Q: What are we starting from, and how does the design sit on its target, a ParB/Sulfiredoxin domain-containing protein from Burkholderiaceae?

The target sequence, possibly a single domain, is: MYFYMKFAAGNETFGDEWYRFEAMEDLPPCLKHDYPTRDIEFRVPPICRDFQLVTIDLQSALDTMPPSERLHLNPARWSRVRRDLSEGWCYTPYMGVEQGKATLTDGRHRIVAMMKFLQLEHATFSVPPKHVETVRAQLKTR

The starting minibinder, 80 residues long, is: GELEVKVEAVKEIEEVIKIVKKYAKKIIKEGLKKIILYIPYKPDVYAEYIMDLRLDGYDFEVKFILKGDEVIVIIEPLKN

Structure prediction before any mutation:
């Protein structure tokens, strides 16, 4: 109850606590007027300069994380992503490779928010050039 | 505790991320509250970025401060 309201309130200053949801349905609902466009601008984070851009299925990307971690979320991070999406943009998530397996390095909140609020199926990811072949082989890409 | 580390120069951001993961593990092993890394690296841009790092069942806030010839990385564990 209390943490649900923290995710609904949009307050980026709330705490360091992380909360685990069992399913997407347990997150606050999407209100259409909060996210006026699904055609968002993807921006590349400064740490992903010179990476290649790959379009990846969001569920495929989220599935690279252990099931218990996929919906383990922080209200402040969530609120920041919600704000960015409401403004029509999102930093590309970072898809890496660990021990030969595609593994989401950064972008859990962005992926979950795009799926929950925009009902997107795919998004643009930043991928290190040397890992693009592995990512395309293991994940649903376009 | 807090630790500041001057790290050897690297040529690419993936080596920065590898170093970040190494010191995130050190935070857990030694019960540290924060590590600040000073890494010679040429991002050629002045920017800040916050990465949410999940590693070995722990969450970290990782702040990157990119300068012309250096990246400063601040790693803090988050409570679950």
């Amino acid at each position: 109850m209390y943490f649900y309201m923290k995710f609904a309130a949009g307050n980026e200053t709330f705490g360091d606590e992380w909360y685990r949801f069992e399913a997407m349905e347990d997150l606050p609902p999407c209100l259409k007027h909060d996210y006026p466009t699904r055609d968002i601008e993807f921006r590349v984070p400064p740490i992903c300069r010179d990476f290649q851009l790959v379009t990846i299925d969001l569920q495929s990307a989220l599935d690279t994380m252990p099931p218990s971690e996929r919906l383990h979320l922080n209200p402040a991070r969530w609120s920041r992503v919600r704000r960015d999406l409401s403004e029509g943009w999102c930093y590309t998530p970072y898809m890496g490779v660990e021990q030969g397996k595609a593994t989401l390095t950064d972008g859990r909140h962005r992926i979950v928010a795009m799926m929950k609020f925009l009902q997107l199926e795919h998004a643009t990811f930043s991928v290190p050039p040397k890992h693009v072949e592995t990512v395309r082989a293991q994940l649903k890409t376009r | 505790g807090e630790l500041e580390v001057k790290v050897e120069a690297v040529k690419e951001i993936e080596e920065v991320i590898k170093i970040v993961k190494k010191y995130a593990k050190k935070i857990i092993k030694e019960g540290l509250k924060k590590i600040i890394l000073y890494i010679p690296y040429k991002p050629d841009v002045y920017a800040e970025y916050i990465m949410d790092l999940r590693l070995d069942g722990y969450d970290f806030e990782v702040k990157f401060i990119l300068k012309g010839d250096e990246v400063i990385v601040i790693i803090e564990p988050l409570k679950n």

A: All the structures and binding outcomes here come from computation, not experiment. The binder's third strand runs through the interface. Its Tyr49 rests against target Pro45, Pro46, Ile47 and Tyr91, while its Asp52 and Arg54 form salt bridges with target Arg77 and Glu69, respectively. On the fourth strand, binder Asp59 and Glu61 pair with target Arg108 and Arg77, and binder Phe64 and Leu66 cover target Ile47 and Pro46. The first helix adds nonpolar contacts and salt bridges to target Lys130 and Glu98.

Q: What does Y49L+E61W do?

A: Besides its ring contacts, binder Tyr49 hydrogen-bonds to target Asp106 and Arg110, and binder Glu61 lies against target Arg77. The variant is predicted to bind far worse than the start, which remains the running best. It cannot be placed reliably on the target, so its contacts are unknown. Losing the tyrosine's ring and hydroxyl, the glutamate's charge, or both could be responsible.

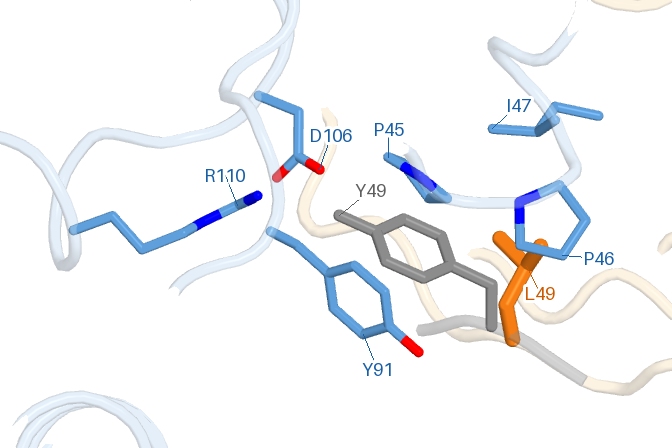
Y49L beside target Pro45, Pro46, Ile47, Tyr91, Asp106 and Arg110, with the old side chain gray, the new one orange and target residues blue. Here and below, any dashes link polar atoms that lie close in one sampled model; the text goes by what most predictions agree on, which may be fewer bonds.

Q: How about M51Y+N80F?

A: Binder Met51, on the third strand, touches target Asp106, and the terminal Asn80 only grazes target Trp18 and His72. Predicted affinity falls sharply, and the pair is dropped. No dependable binding arrangement emerges. A rigid ring may crowd the space that flexible methionine fits, but either substitution could be the cause.

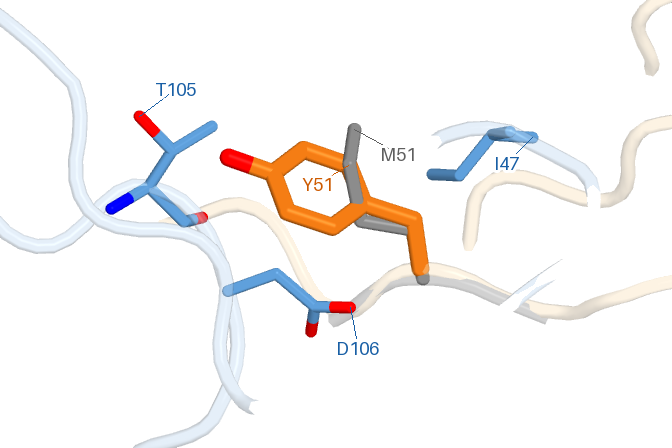
M51Y overlaid on the earlier design's pose, with target Ile47, Thr105 and Asp106.

Q: What happens with E61D?

A: Binder Glu61 both leans on target Arg77 and forms a salt bridge with it. With the side chain one carbon shorter, predicted affinity increases, and this becomes the running best. Asp61 keeps the salt bridge without the packing, and binder Leu78 loses touch with target Asp16. The shorter acid may give up less freedom on pairing, though the contacts alone do not explain the gain.

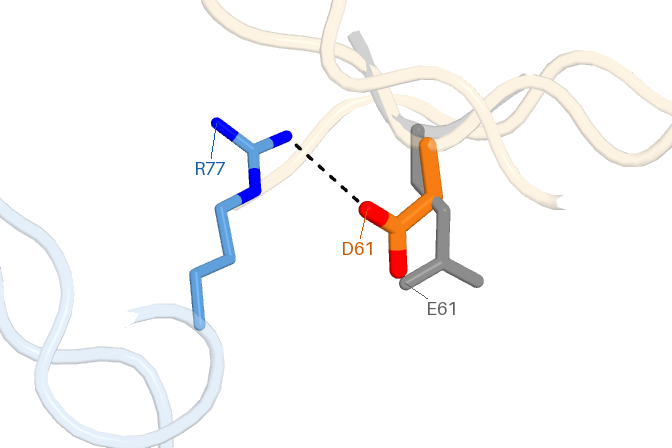
E61D next to target Arg77.

Q: And adding R54F+L78V?

A: Binder Arg54 touches target Met65, pairs with Glu69 and hydrogen-bonds to His72, but also sits near the target's positive Arg20 and Arg108. Binder Leu78, in the terminal loop, contacts target Trp18. This variant is predicted to bind more tightly, and both substitutions carry forward. Phe54 lies against target Met65, Pro66 and Glu69, Val78 still meets Trp18, and binder Asp59 picks up a hydrogen bond to target His72. Less repulsion and added nonpolar contact plausibly outweigh the lost salt bridge, although the valine may contribute too.

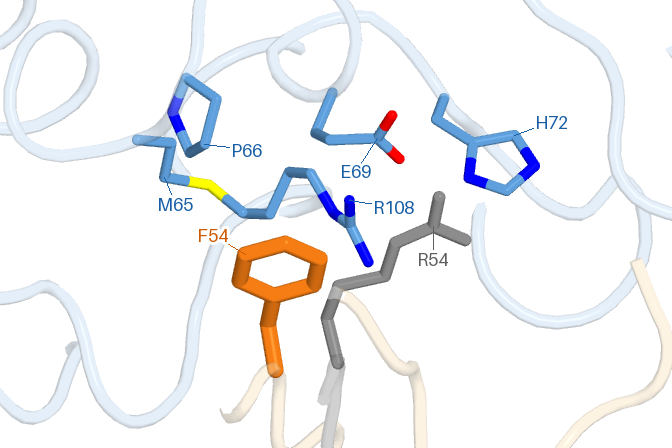
R54F among target Met65, Pro66, Glu69, His72 and Arg108.

Q: What comes of V16I+K33D?

A: Neither binder Val16, in the first helix, nor Lys33, in a loop, has a lasting contact with the target. The pair is predicted to destabilize the complex greatly and is set aside. The variant finds no trustworthy placement, and the contacts offer no explanation. An effect on the binder's own fold is one possibility.

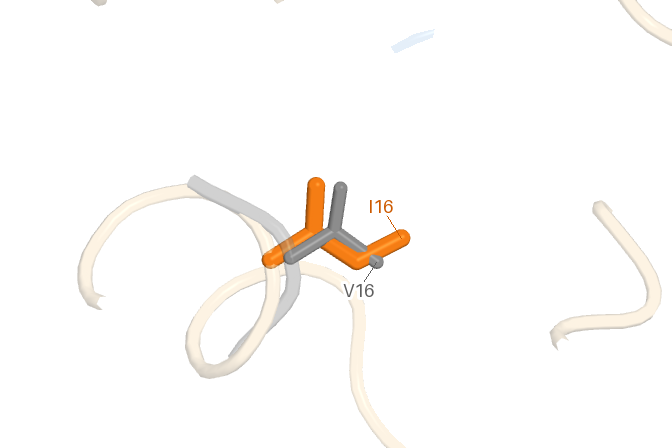
V16I overlaid on the earlier design's pose, with no target residue near enough to draw.

Q: How does I13M+I50K fare?

A: Binder Ile13, in the first helix, touches target Ile47 and Phe51, while Ile50, on the binder's third strand, has no consistent partner. Predicted affinity rises, making this the running best. Met13 retains only the Ile47 contact, and Lys50 lies near the like-charged target Arg80, neither an obvious benefit. Elsewhere, binder Phe54 gains a backbone-to-backbone hydrogen bond with target Thr105 and binder Asn80 settles against target Trp18, while some polar contacts disappear. The strand may seat better overall, but neither substitution can be credited alone.

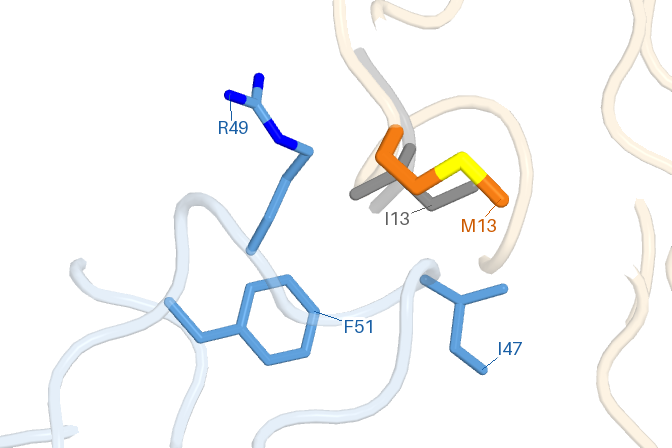
I13M with target Ile47, Arg49 and Phe51.

Q: What about D61M?

A: Binder Asp61 forms a salt bridge with target Arg77. The variant is predicted to bind more weakly, so aspartate stays. Methionine touches the arginine without matching its charge, and the backbone bond from binder Phe54 to target Thr105 is lost. Taken with E61D, this suggests that a short acid suits the site better than a longer side chain that packs.

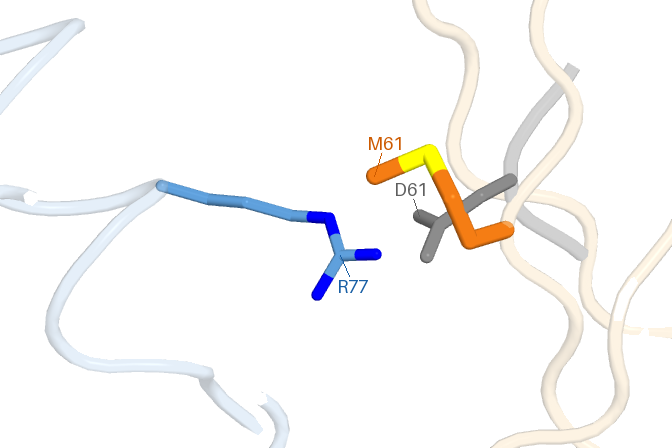
D61M next to target Arg77.

Q: What does V45A do?

A: Binder Val45 sits in a loop, with no persistent target contact in the running best. Predicted affinity is essentially unchanged, and valine is retained. Alanine likewise has no steady partner, and binder Leu66 loses its contact with target Pro46 at little apparent cost.

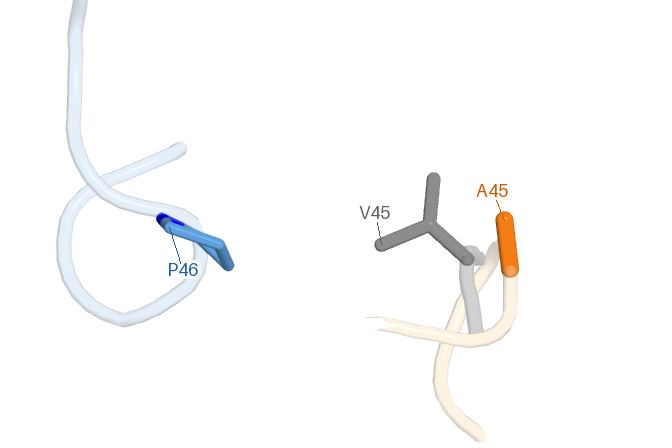
V45A near target Pro46.

Q: And F54S?

A: Binder Phe54 lies against target Met65, Pro66 and Glu69, with its backbone bonded to Thr105. Predicted affinity decreases, so phenylalanine stays. Serine only skims this patch and lacks the backbone bond, and polar contacts regained elsewhere do not make up for it. This single substitution supports a role for the ring, perhaps in both covering the patch and steadying the strand.

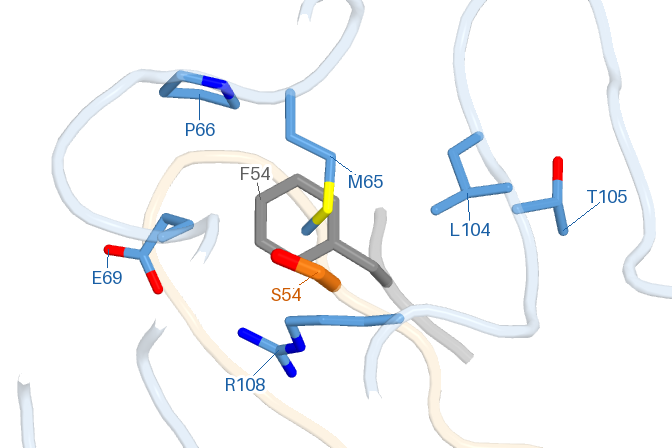
F54S among target Met65, Pro66, Glu69, Leu104, Thr105 and Arg108.

Q: How does D52N+F64Y turn out?

A: Binder Asp52 forms salt bridges with target Arg77 and Arg80, and binder Phe64 touches target Ile47. The variant is predicted to bind worse and is not kept. Asn52 preserves a backbone hydrogen bond to target Asp106 and touches Trp18, but trades the salt bridges for a hydrogen bond to Arg77. Tyr64 still meets Ile47. The lost charge is the likelier cause, though the added hydroxyl is not tested separately.

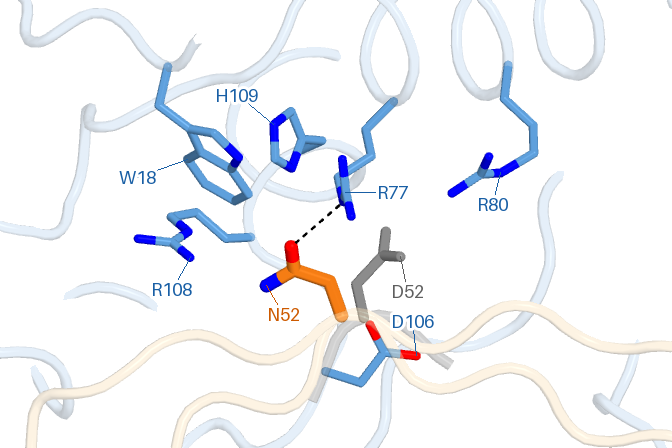
D52N with target Trp18, Arg77, Arg80, Asp106, Arg108 and His109.

Q: What is the effect of I17D?

A: Binder Ile17, in the first helix, rests on target Tyr94. Predicted binding stays about level, and the running best stands. Asp17 still touches that tyrosine and now hydrogen-bonds to it, as does binder Lys21. The new bonds may roughly repay the cost of drawing a charge out of water.

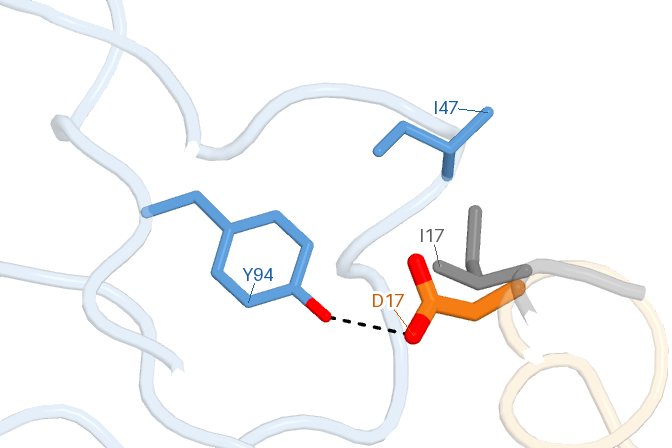
I17D beside target Ile47 and Tyr94.

Q: What about E48R?

A: Binder Glu48, on the third strand, makes only glancing contact with target Pro46. Predicted affinity falls steeply, so glutamate stays. The variant has no reliable bound position from which to read contacts. Reversing the charge near target Arg49 might cause repulsion, or the larger side chain might disturb the strand.

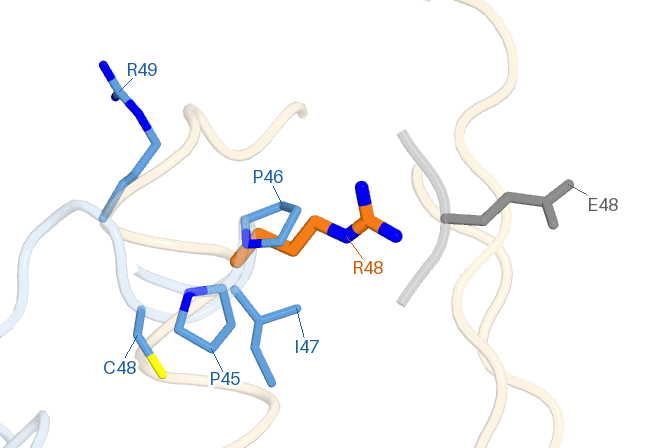
E48R overlaid on the earlier design's pose, with target Pro45, Pro46, Ile47, Cys48 and Arg49.

Q: And K79S?

A: Binder Lys79, in the terminal loop, brushes target Asp16 and Trp18. The variant is predicted to bind about as well and is not adopted. Serine brushes the same residues, suggesting that the lysine adds little. A new salt bridge between binder Asp59 and target Arg77 brings no clear benefit.

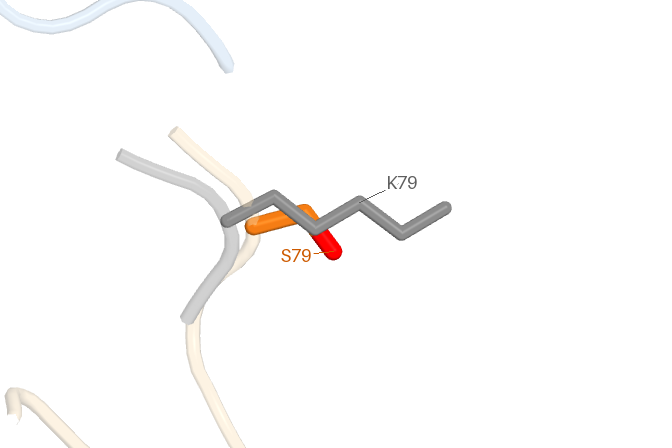
K79S, with no target residue near enough to draw.

Q: What happens with E14N+K79I?

A: Binder Glu14, in the first helix, touches target Pro128 and pairs with Lys130, while binder Lys79 has only those faint contacts. Predicted affinity holds roughly steady, leaving the running best as it is. Asn14 lies against target Phe51 instead, and Ile79 has no regular partner. The salt bridge to Lys130 seems dispensable, unless the other changes compensate.

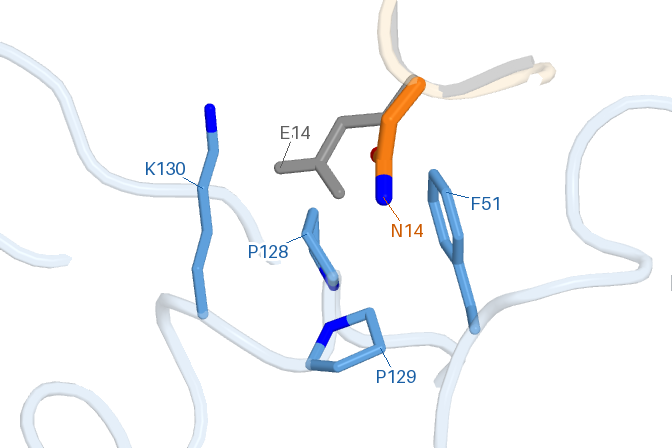
E14N with target Phe51, Pro128, Pro129 and Lys130.

Q: How does E14G+D59R fare?

A: Binder Glu14 meets target Pro128 and Lys130 as before. Binder Asp59 touches target Trp18 and pairs with Arg108, close to the like-charged Glu69. The substitutions are predicted to destabilize the complex and are dropped. Gly14 hardly reaches target Asp50 and Phe51. Arg59 pairs with target Glu69 and hydrogen-bonds to His72, but approaches the positive Arg20, and binder Asn80 loses its packing. Since asparagine is tolerated at position 14, the charge reversal is a reasonable suspect, but glycine could also weaken the helix.

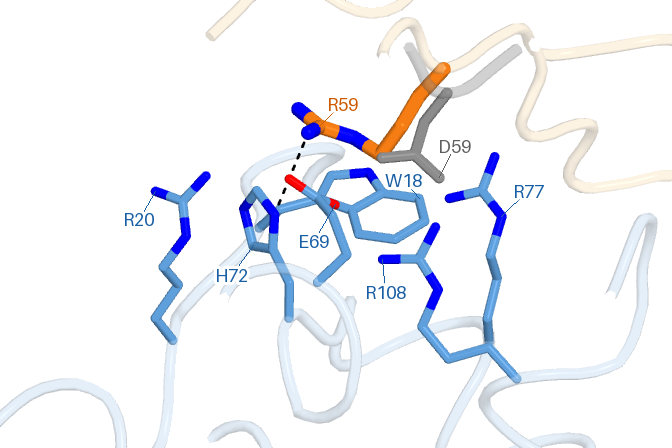
D59R among target Trp18, Arg20, Glu69, His72, Arg77 and Arg108.

Q: What does E48F+K79Y do?

A: Binder Glu48 grazes target Pro46, and binder Lys79 grazes target Asp16 and Trp18. The variant is predicted to bind far more weakly and is not kept. The binder sits differently, with Tyr79 against target Thr105 and Asp106 and making a backbone hydrogen bond to Arg77, while Phe48 has no stable contact. Both variants that replace Glu48 fare badly, which points toward that position, though the tyrosine may also favor the altered arrangement.

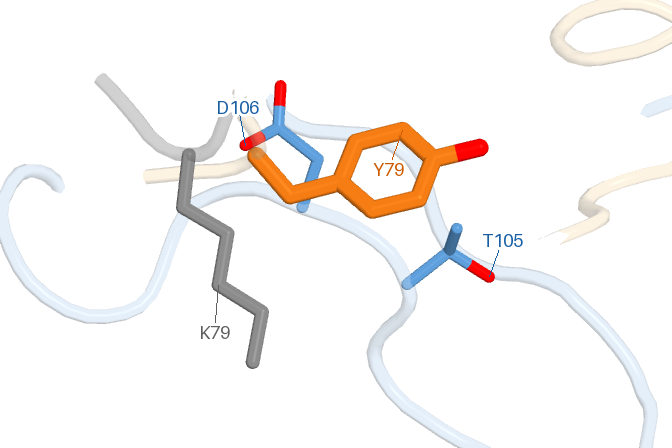
K79Y with the old binder overlaid on the new pose, beside target Thr105 and Asp106.

Q: Which design comes out best overall?

A: The one carrying I13M+I50K+R54F+E61D+L78V is predicted to bind far better than the start, with a confidently modelled interface. Its sequence is: GELEVKVEAVKEMEEVIKIVKKYAKKIIKEGLKKIILYIPYKPDVYAEYKMDLFLDGYDFDVKFILKGDEVIVIIEPVKN

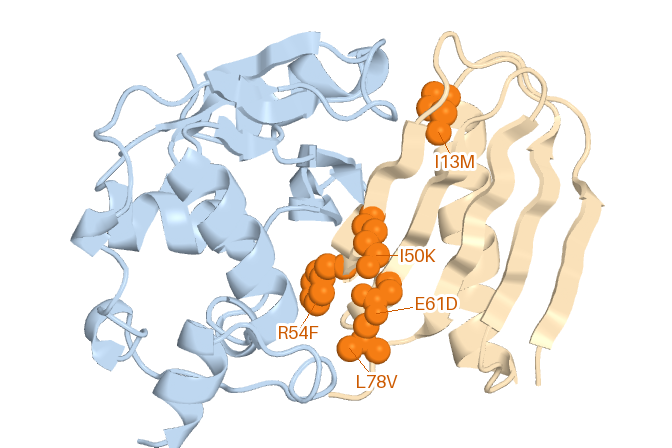
The whole final complex, with the target pale blue, the binder pale orange and side chains that differ from the start as orange spheres.

Q: What does this target want from a binder?

A: The predictions favor a third strand whose backbone bonds to target Thr105 and Asp106, with an aromatic residue toward either end. Binder Phe54 covers the target's Met65 and Pro66 patch. Binder Tyr49 joins Met13, Met51, Phe64 and Leu66 in a nonpolar cluster around target Pro46 and Ile47, although none of these is tested alone. The predictions also favor acids facing the target's arginines: binder Asp52 toward Arg77 and Arg80, Asp59 toward Arg108, and Asp61 toward Arg77. The evidence is cleanest for the ring at 54 and the short acid at 61.

Binder positions 14, 17, 45 and 79 accept some substitutions with little predicted effect. The predictions argue against neutralizing or reversing the arginine-facing acids, shrinking position 54 to serine, or replacing Glu48 with a bulky residue. They also urge care away from the main contacts, since a pair such as V16I+K33D can undo the modelled complex even though neither original residue steadily touches the target.